Designing a minibinder against a DUF4318 domain-containing protein

A tyrosine near the end of the target chain offers a binder both a flat ring to lean on and a hydroxyl for hydrogen bonding. It lies on a strand of a DUF4318 domain-containing protein from the Terrabacteria group, here paired with a 64-residue minibinder. All structures and effects on binding below were computed, not measured.

Target sequence: MTEPTYILIRESSNESGYTAHPFPTETSAYAAMDCMVESDTAAIETTYHLSPRVEQVSSYKTQLIFDTIIAESDMTVKITYSVYAIEK

Starting binder sequence: RGPPRISKVKVYSKKKDGKSYWELRLYNGDKELDQRFYFEDEKELDALVDFLEKQGIKVEVIKN

This is the structural model for those sequences.
Amino acid sequence: MTEPTYILIRESSNESGYTAHPFPTETSAYAAMDCMVESDTAAIETTYHLSPRVEQVSSYKTQLIFDTIIAESDMTVKITYSVYAIEK
Amino acid sequence: RGPPRISKVKVYSKKKDGKSYWELRLYNGDKELDQRFYFEDEKELDALVDFLEKQGIKVEVIKN
């Protein structure tokens, strides 16, 4: 009755929105993280014509980092993907 | 070792230069994790809070 649940939270530094997704296993959460990083990388390359940096902050946190111009200002954008285990 | 474990979150209502925002802090029991989340849109905060409650995480609203 105590199956742990995992959650993946995606946050962008230039947006106020978060997305969160539940997963039944640690492996499925990390697989989803890898898919999101890959998808977002491709979208950034298509949209901005640049290659973002991928930084493994830890085994459970990855950041995608790129520089661009938003509202006529130079900005560094970070997209952070984090996995957490739910303690019940 | 697996990912950080969370059992509880605390929500703080804050102001900076007259502008309201919210800070969400993550906990395992009484131990605060290093990650915090910030919201300028209460609707987005409410959505994440609702998601967390559905996963069984305790949500506490902290008054100042």
């Amino acid at each position: 009755m105590t199956e742990p649940t995992y959650i993946l939270i995606r946050e962008s530094s230039n947006e106020s929105g978060y997305t969160a997704h539940p997963f039944p296993t640690e492996t499925s959460a990390y697989a989803a993280m890898d898919c999101m990083v890959e998808s977002d990388t491709a979208a950034i390359e298509t949209t901005y014509h640049l290659s973002p940096r991928v930084e493994q902050v830890s085994s459970y946190k990855t950041q995608l980092i790129f520089d661009t111009i938003i509202a006529e200002s130079d900005m560094t954008v970070k997209i952070t993907y984090s996995v957490y285990a739910i303690e019940k | 070792r697996g990912p950080p474990r969370i059992s509880k979150v605390k929500v703080y209502s804050k102001k900076k230069d007259g502008k309201s925002y919210w800070e969400l802090r993550l906990y395992n029991g009484d131990k605060e994790l290093d990650q915090r989340f910030y919201f300028e849109d209460e609707k987005e905060l409410d959505a994440l809070v609702d998601f967390l409650e559905k996963q069984g995480i305790k949500v506490e609203v902290i008054k100042n």

That tyrosine, target Y84, was surrounded by binder P3, P4, I6, L26 and Q35. Binder P4 and I6 made backbone hydrogen bonds to target A85 and E87. The binder's third strand met target I9 and Y18, while its helix reached from target S16 to I86. Every edit below refers to the binder.

With L48F+Q55R in its helix, the binder was predicted to hold the target about as before. F48 reached target I9 and R55 added target P22, but binder E44 lost its hydrogen bond to the target G17 backbone. Gains and losses may have cancelled, and the starting sequence remained the best design so far.

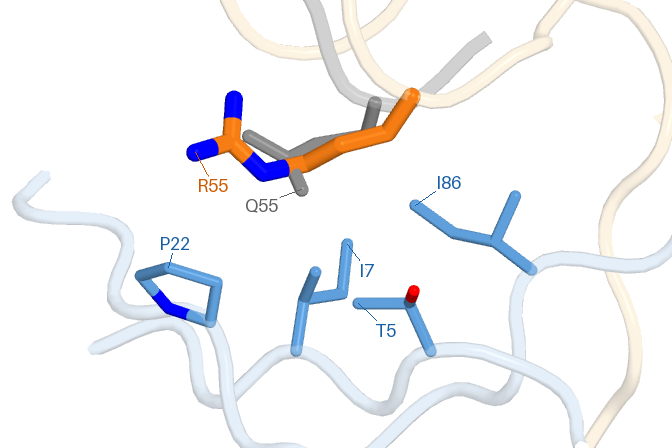
Q55R beside target T5, I7, P22 and I86, with the old side chain gray, the new one orange and target residues blue. These views use one predicted model apiece and draw its polar contacts as dashes; some don't hold up in repeat predictions, and the text doesn't count them.

In the E44L+F51L variant, predicted recognition of the target was poorer. Leucine at helix position 44 could not replace the glutamate's hydrogen bond to target G17. The F51 ring had covered target I7, A20, H21 and P22, and the smaller leucine missed H21. Either loss could have mattered.

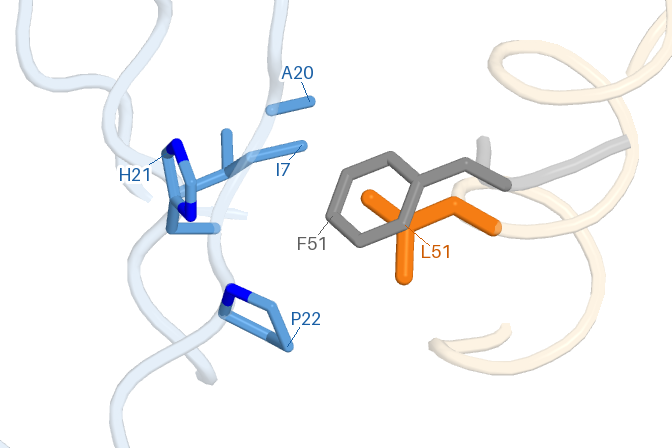
F51L beside target I7, A20, H21 and P22.

The loop edits L33F+I57L seemed inconsequential for predicted binding. Neither side chain at 33 held a lasting contact with the target, and L57 rested against target I86 as its isomer had. The pair was not kept.

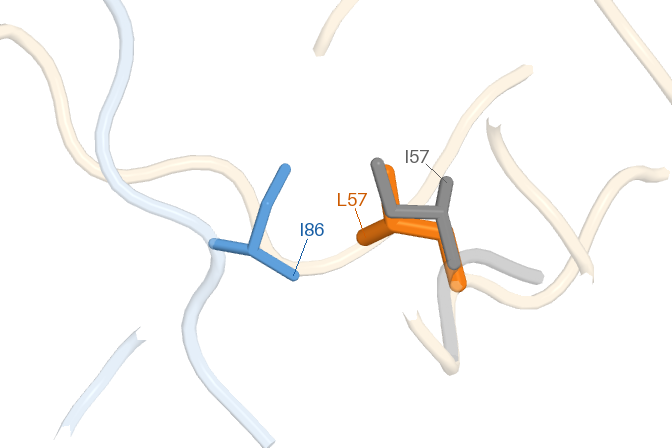
I57L beside target I86.

The F39Y+E44D variant was a worse predicted binder than the best design so far. Y39, on the third strand, added contact with target G17, but the shortened D44 fell away from the target. The hydrogen bond from the binder's Y38 backbone to target Y18 also disappeared.

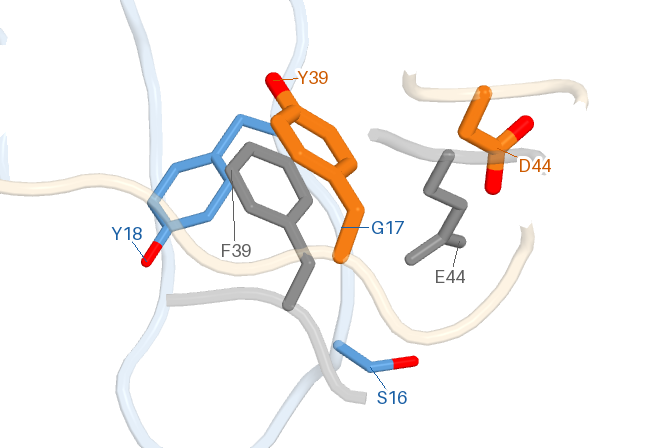
E44D and F39Y beside target S16, G17 and Y18.

For P4K+L26E, the modelled interface bound worse. K4 added a backbone hydrogen bond to target V83, and binder E26, on the second strand, bonded to target Y84. However, binder F37 left target I9 and the Y38 backbone bond broke. These losses, or the cost of partly burying a charge, may have outweighed the new bonds.

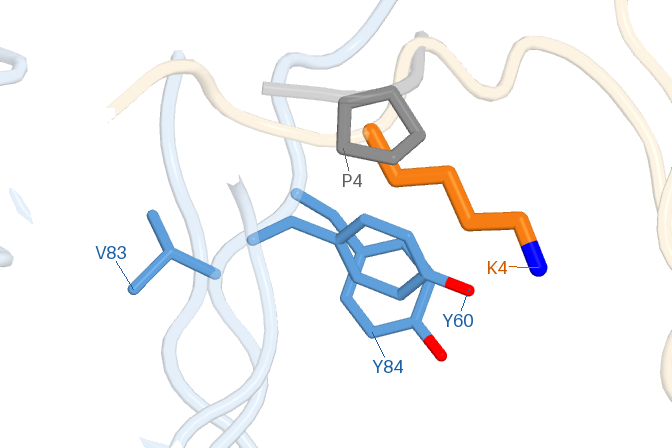
P4K beside target Y60, V83 and Y84.

With P3R+F51H, the binder was predicted to bind far more loosely. P3 had nestled among target Y6, E26, V83 and Y84, and F51 had covered a largely nonpolar patch. Both became more polar, but the binder could not be placed reliably, so no new contacts could be read.

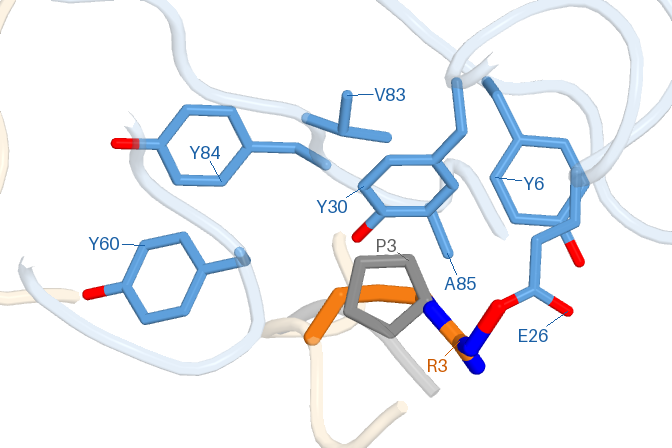
P3R with target Y6, E26, V83 and Y84.

In the Q35V+F37R variant, computed recognition was far poorer. Valine gave up the loop's hydrogen bond to target K61 and only grazed Y84. R37 left target I9 for a salt bridge with target E11, and the binder's Y38 backbone bond was lost. The new charge pair apparently could not compensate.

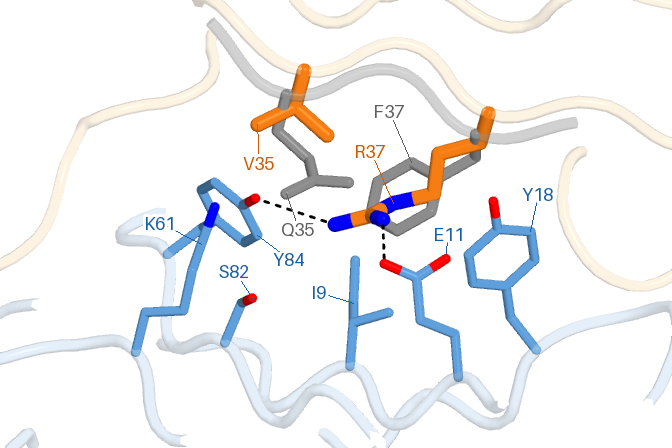
F37R and Q35V beside target I9, E11, Y18, K61 and Y84.

Placed in the best design so far, P4Y+Y38K appeared unfavorable to predicted binding. Y4 preserved the proline's contacts, whereas K38 lost the backbone bond to target Y18. A side-chain edit can thus disturb a main-chain interaction, although losing proline's rigidity may also have contributed.

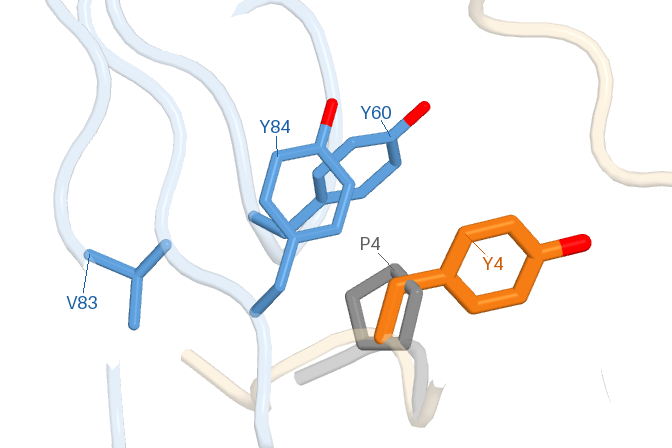
P4Y beside target Y60, V83 and Y84.

The P3I+P4N variant was computed to be a worse binder. N4 gained a hydrogen bond to the target V83 backbone, but I3 left the proline's pocket and merely brushed target Y60. Consecutive prolines stiffen a loop, and removing both may have let this one drift.

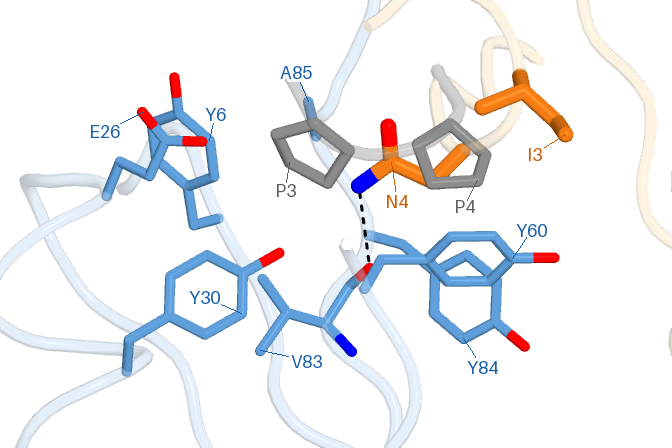
P4N and P3I among target Y6, E26, Y60, V83 and Y84.

For F37L+E44L, predicted binding at the interface was worse. L37 still touched target I9 and Y18, but L44 abandoned target S16 and G17. Binder Q35 also exchanged its bond to target K61 for bonds to S82 and Y84. This second setback with L44 suggested that the target loop preferred a polar partner.

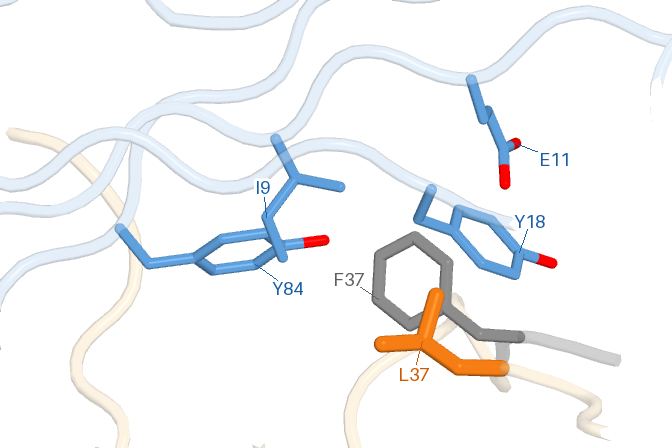
F37L beside target I9, E11, Y18 and Y84.

With P4W+F39T, the binder was expected to bind far more loosely. W4 stayed against target Y60 and Y84, and T39 against target Y18. Although the binder's first residues gained contacts, its Y38 and E44 lost their hydrogen bonds, perhaps because the small threonine supported that region less well.

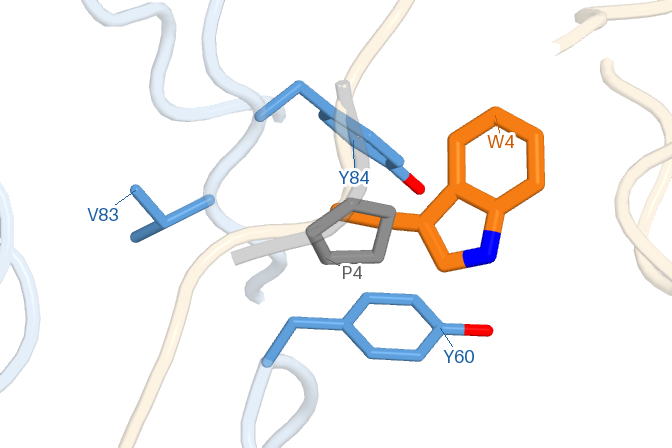
P4W beside target Y60, V83 and Y84.

In the F37V+F51M variant, modelled recognition was poorer. V37 no longer reached target Y18, M51 missed target A20 and H21, and the hydrogen bonds from binder Y38 and E44 vanished. Both replacements were hydrophobic, so reach and shape probably mattered too.

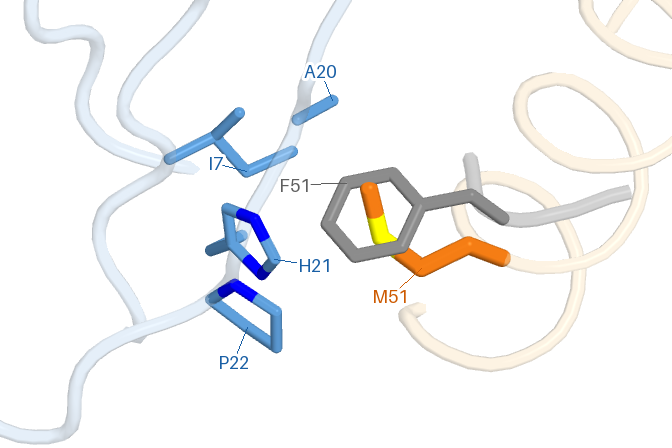
F51M beside target I7, A20, H21 and P22.

The edits Y27F+Q55V seemed favorable to predicted binding. In the helix, V55 kept the glutamine's contact with target I86 and added the target's P4, plausibly a better match for two nonpolar neighbors. Position 27, on the second strand, made no lasting contact either way, though an indirect effect remained possible. This variant became the best design so far.

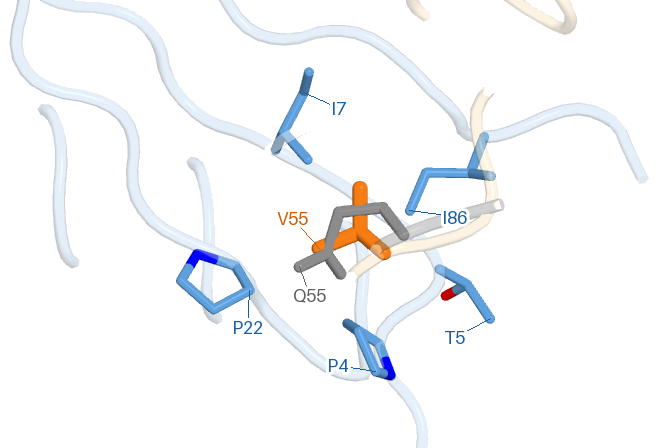
Q55V beside target P4, T5, I7, P22 and I86.

The P3I+E44F variant was a far worse predicted binder than that new design. This time I3 filled the pocket and even added target Y30 and A85. However, F44 left target S16 and G17 for Y18, and the binder's Y38 backbone bond to that residue broke. The bulky ring may have displaced it.

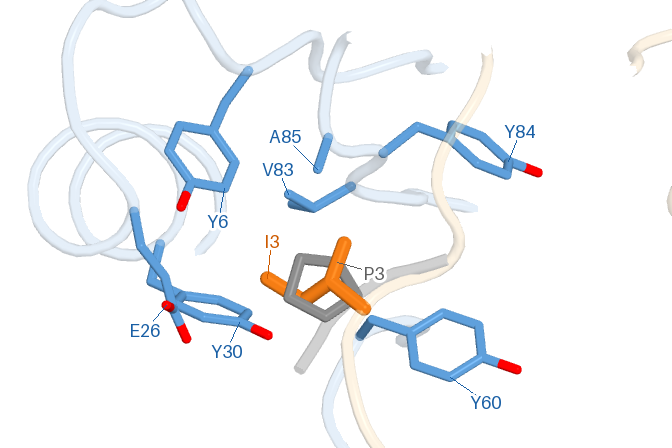
P3I among target Y6, E26, Y30, V83, Y84 and A85.

For Q35D+F37M, the modelled interface bound better. Where Q35 had made a hydrogen bond to target K61, D35 formed a salt bridge and also bonded to target Y60 and Y84. A carboxylate suits a lysine flanked by tyrosine hydroxyls, which may explain the gain. Flexible M37 preserved contact with target I9 and Y18, and both edits were carried forward.

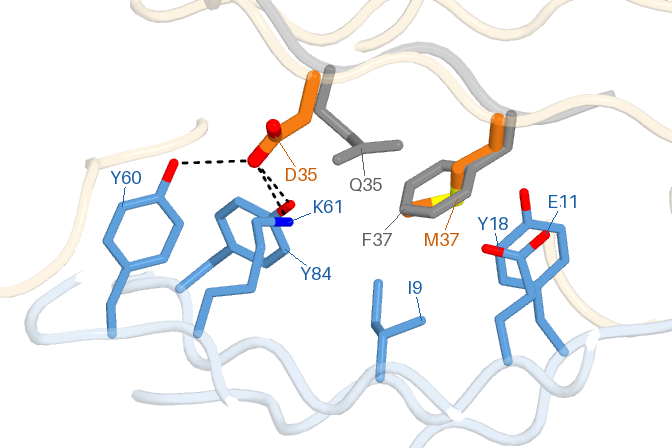
Q35D and F37M beside target I9, Y18, Y60, K61 and Y84.

With L26Q+F51W, predicted binding became far looser. Q26 still touched target Y84, though with a more polar side chain. Despite its size, W51 lost target I7 and H21, suggesting a poor fit, and binder E44 lost a hydrogen bond to target S16. Neither edit was kept.

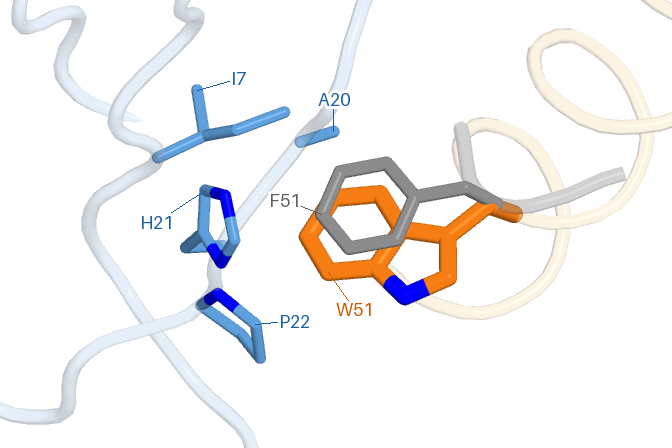
F51W beside target I7, A20, H21 and P22.

In the D41E+E44D variant, predicted recognition improved, and both edits were retained. Loop position 41 had no lasting target contact before or after. D44 kept the hydrogen bond to target S16 and lay against G17, without the glutamate's bond to that backbone. These contacts did not explain the gain. E44D had earlier fared worse alongside F39Y, so its effect may have depended on its surroundings.

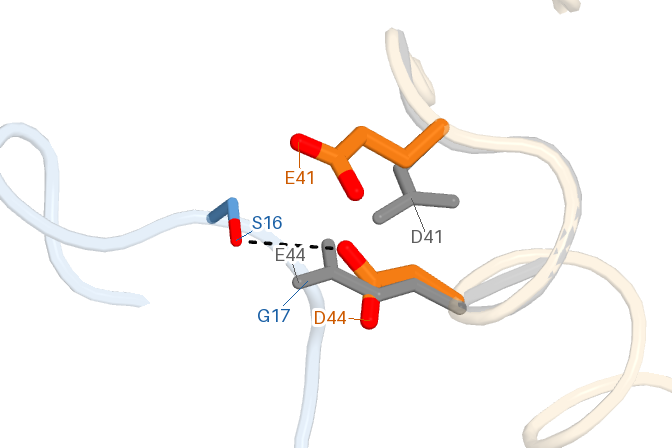
E44D and D41E beside target S16 and G17.

Added to the best design so far, K15V+K31R appeared to matter little for predicted binding and was set aside. Neither position, on the first strand and in a loop respectively, engaged the target steadily before or after.

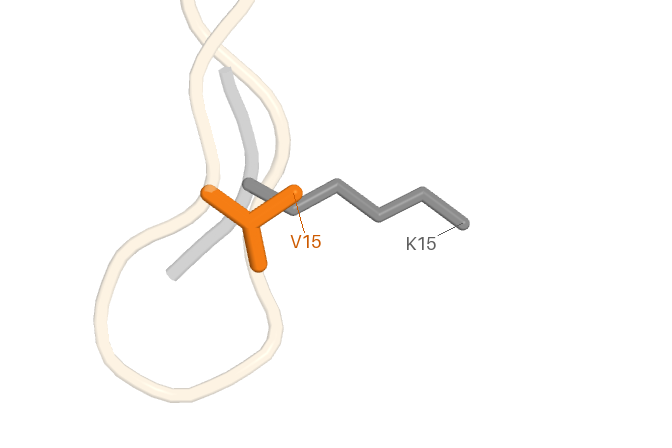
K15V, with no target residue near enough to draw.

The L52F+K54S variant was predicted to be about as good a binder as the best design so far. In the helix, F52 settled against target I7 and I9, where leucine had only grazed I7, while position 54 stayed out of the interface. The extra contact brought no evident benefit, and the pair was dropped.

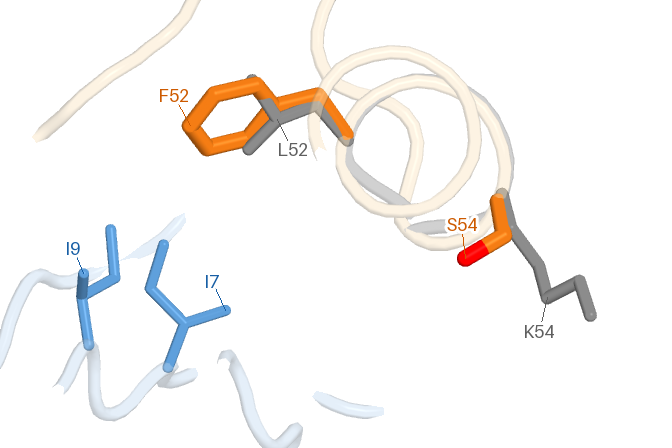
L52F and K54S beside target I7 and I9.

The best design overall therefore carried Y27F+Q35D+F37M+D41E+E44D+Q55V. It was predicted to bind far better than the start, and its interface was modelled with confidence.

Final binder sequence: RGPPRISKVKVYSKKKDGKSYWELRLFNGDKELDDRMYFEEEKDLDALVDFLEKVGIKVEVIKN

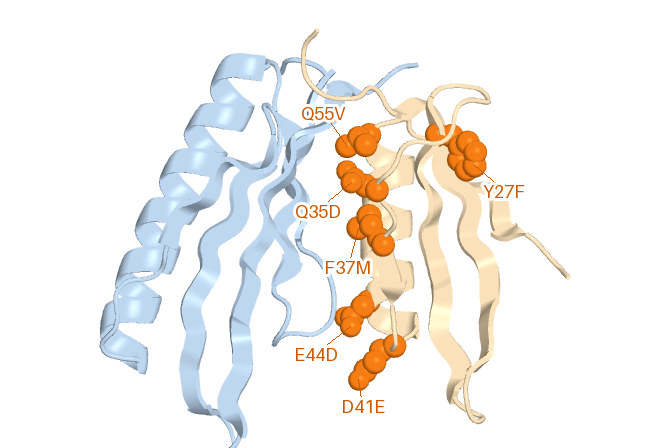
The final complex, with the target pale blue, the binder pale orange and side chains that differ from the start as orange spheres.

Because the edits came in pairs, preferences at single positions remain inferences. The predictions favored binder prolines at 3 and 4, leading into backbone pairing with target A85 and E87. Around target Y84 they favored leucine at binder position 26 and an aspartate at 35 that also reached target Y60 and K61. Position 37 was best served by a nonpolar side chain spanning target I9 and Y18, and 39 by phenylalanine. Along the binder helix, they favored an acidic hydrogen-bond acceptor at 44 facing target S16 and G17, phenylalanine at 51 across target I7 and A20 to P22, and valine at 55 near target I86.

The predictions argued against replacing either proline or F51, making 26 polar or 44 hydrophobic, and putting arginine or valine at 37. Every variant seen to lose the hydrogen bond from the binder's backbone at 38 to target Y18 was predicted to bind worse, whatever contacts it gained elsewhere.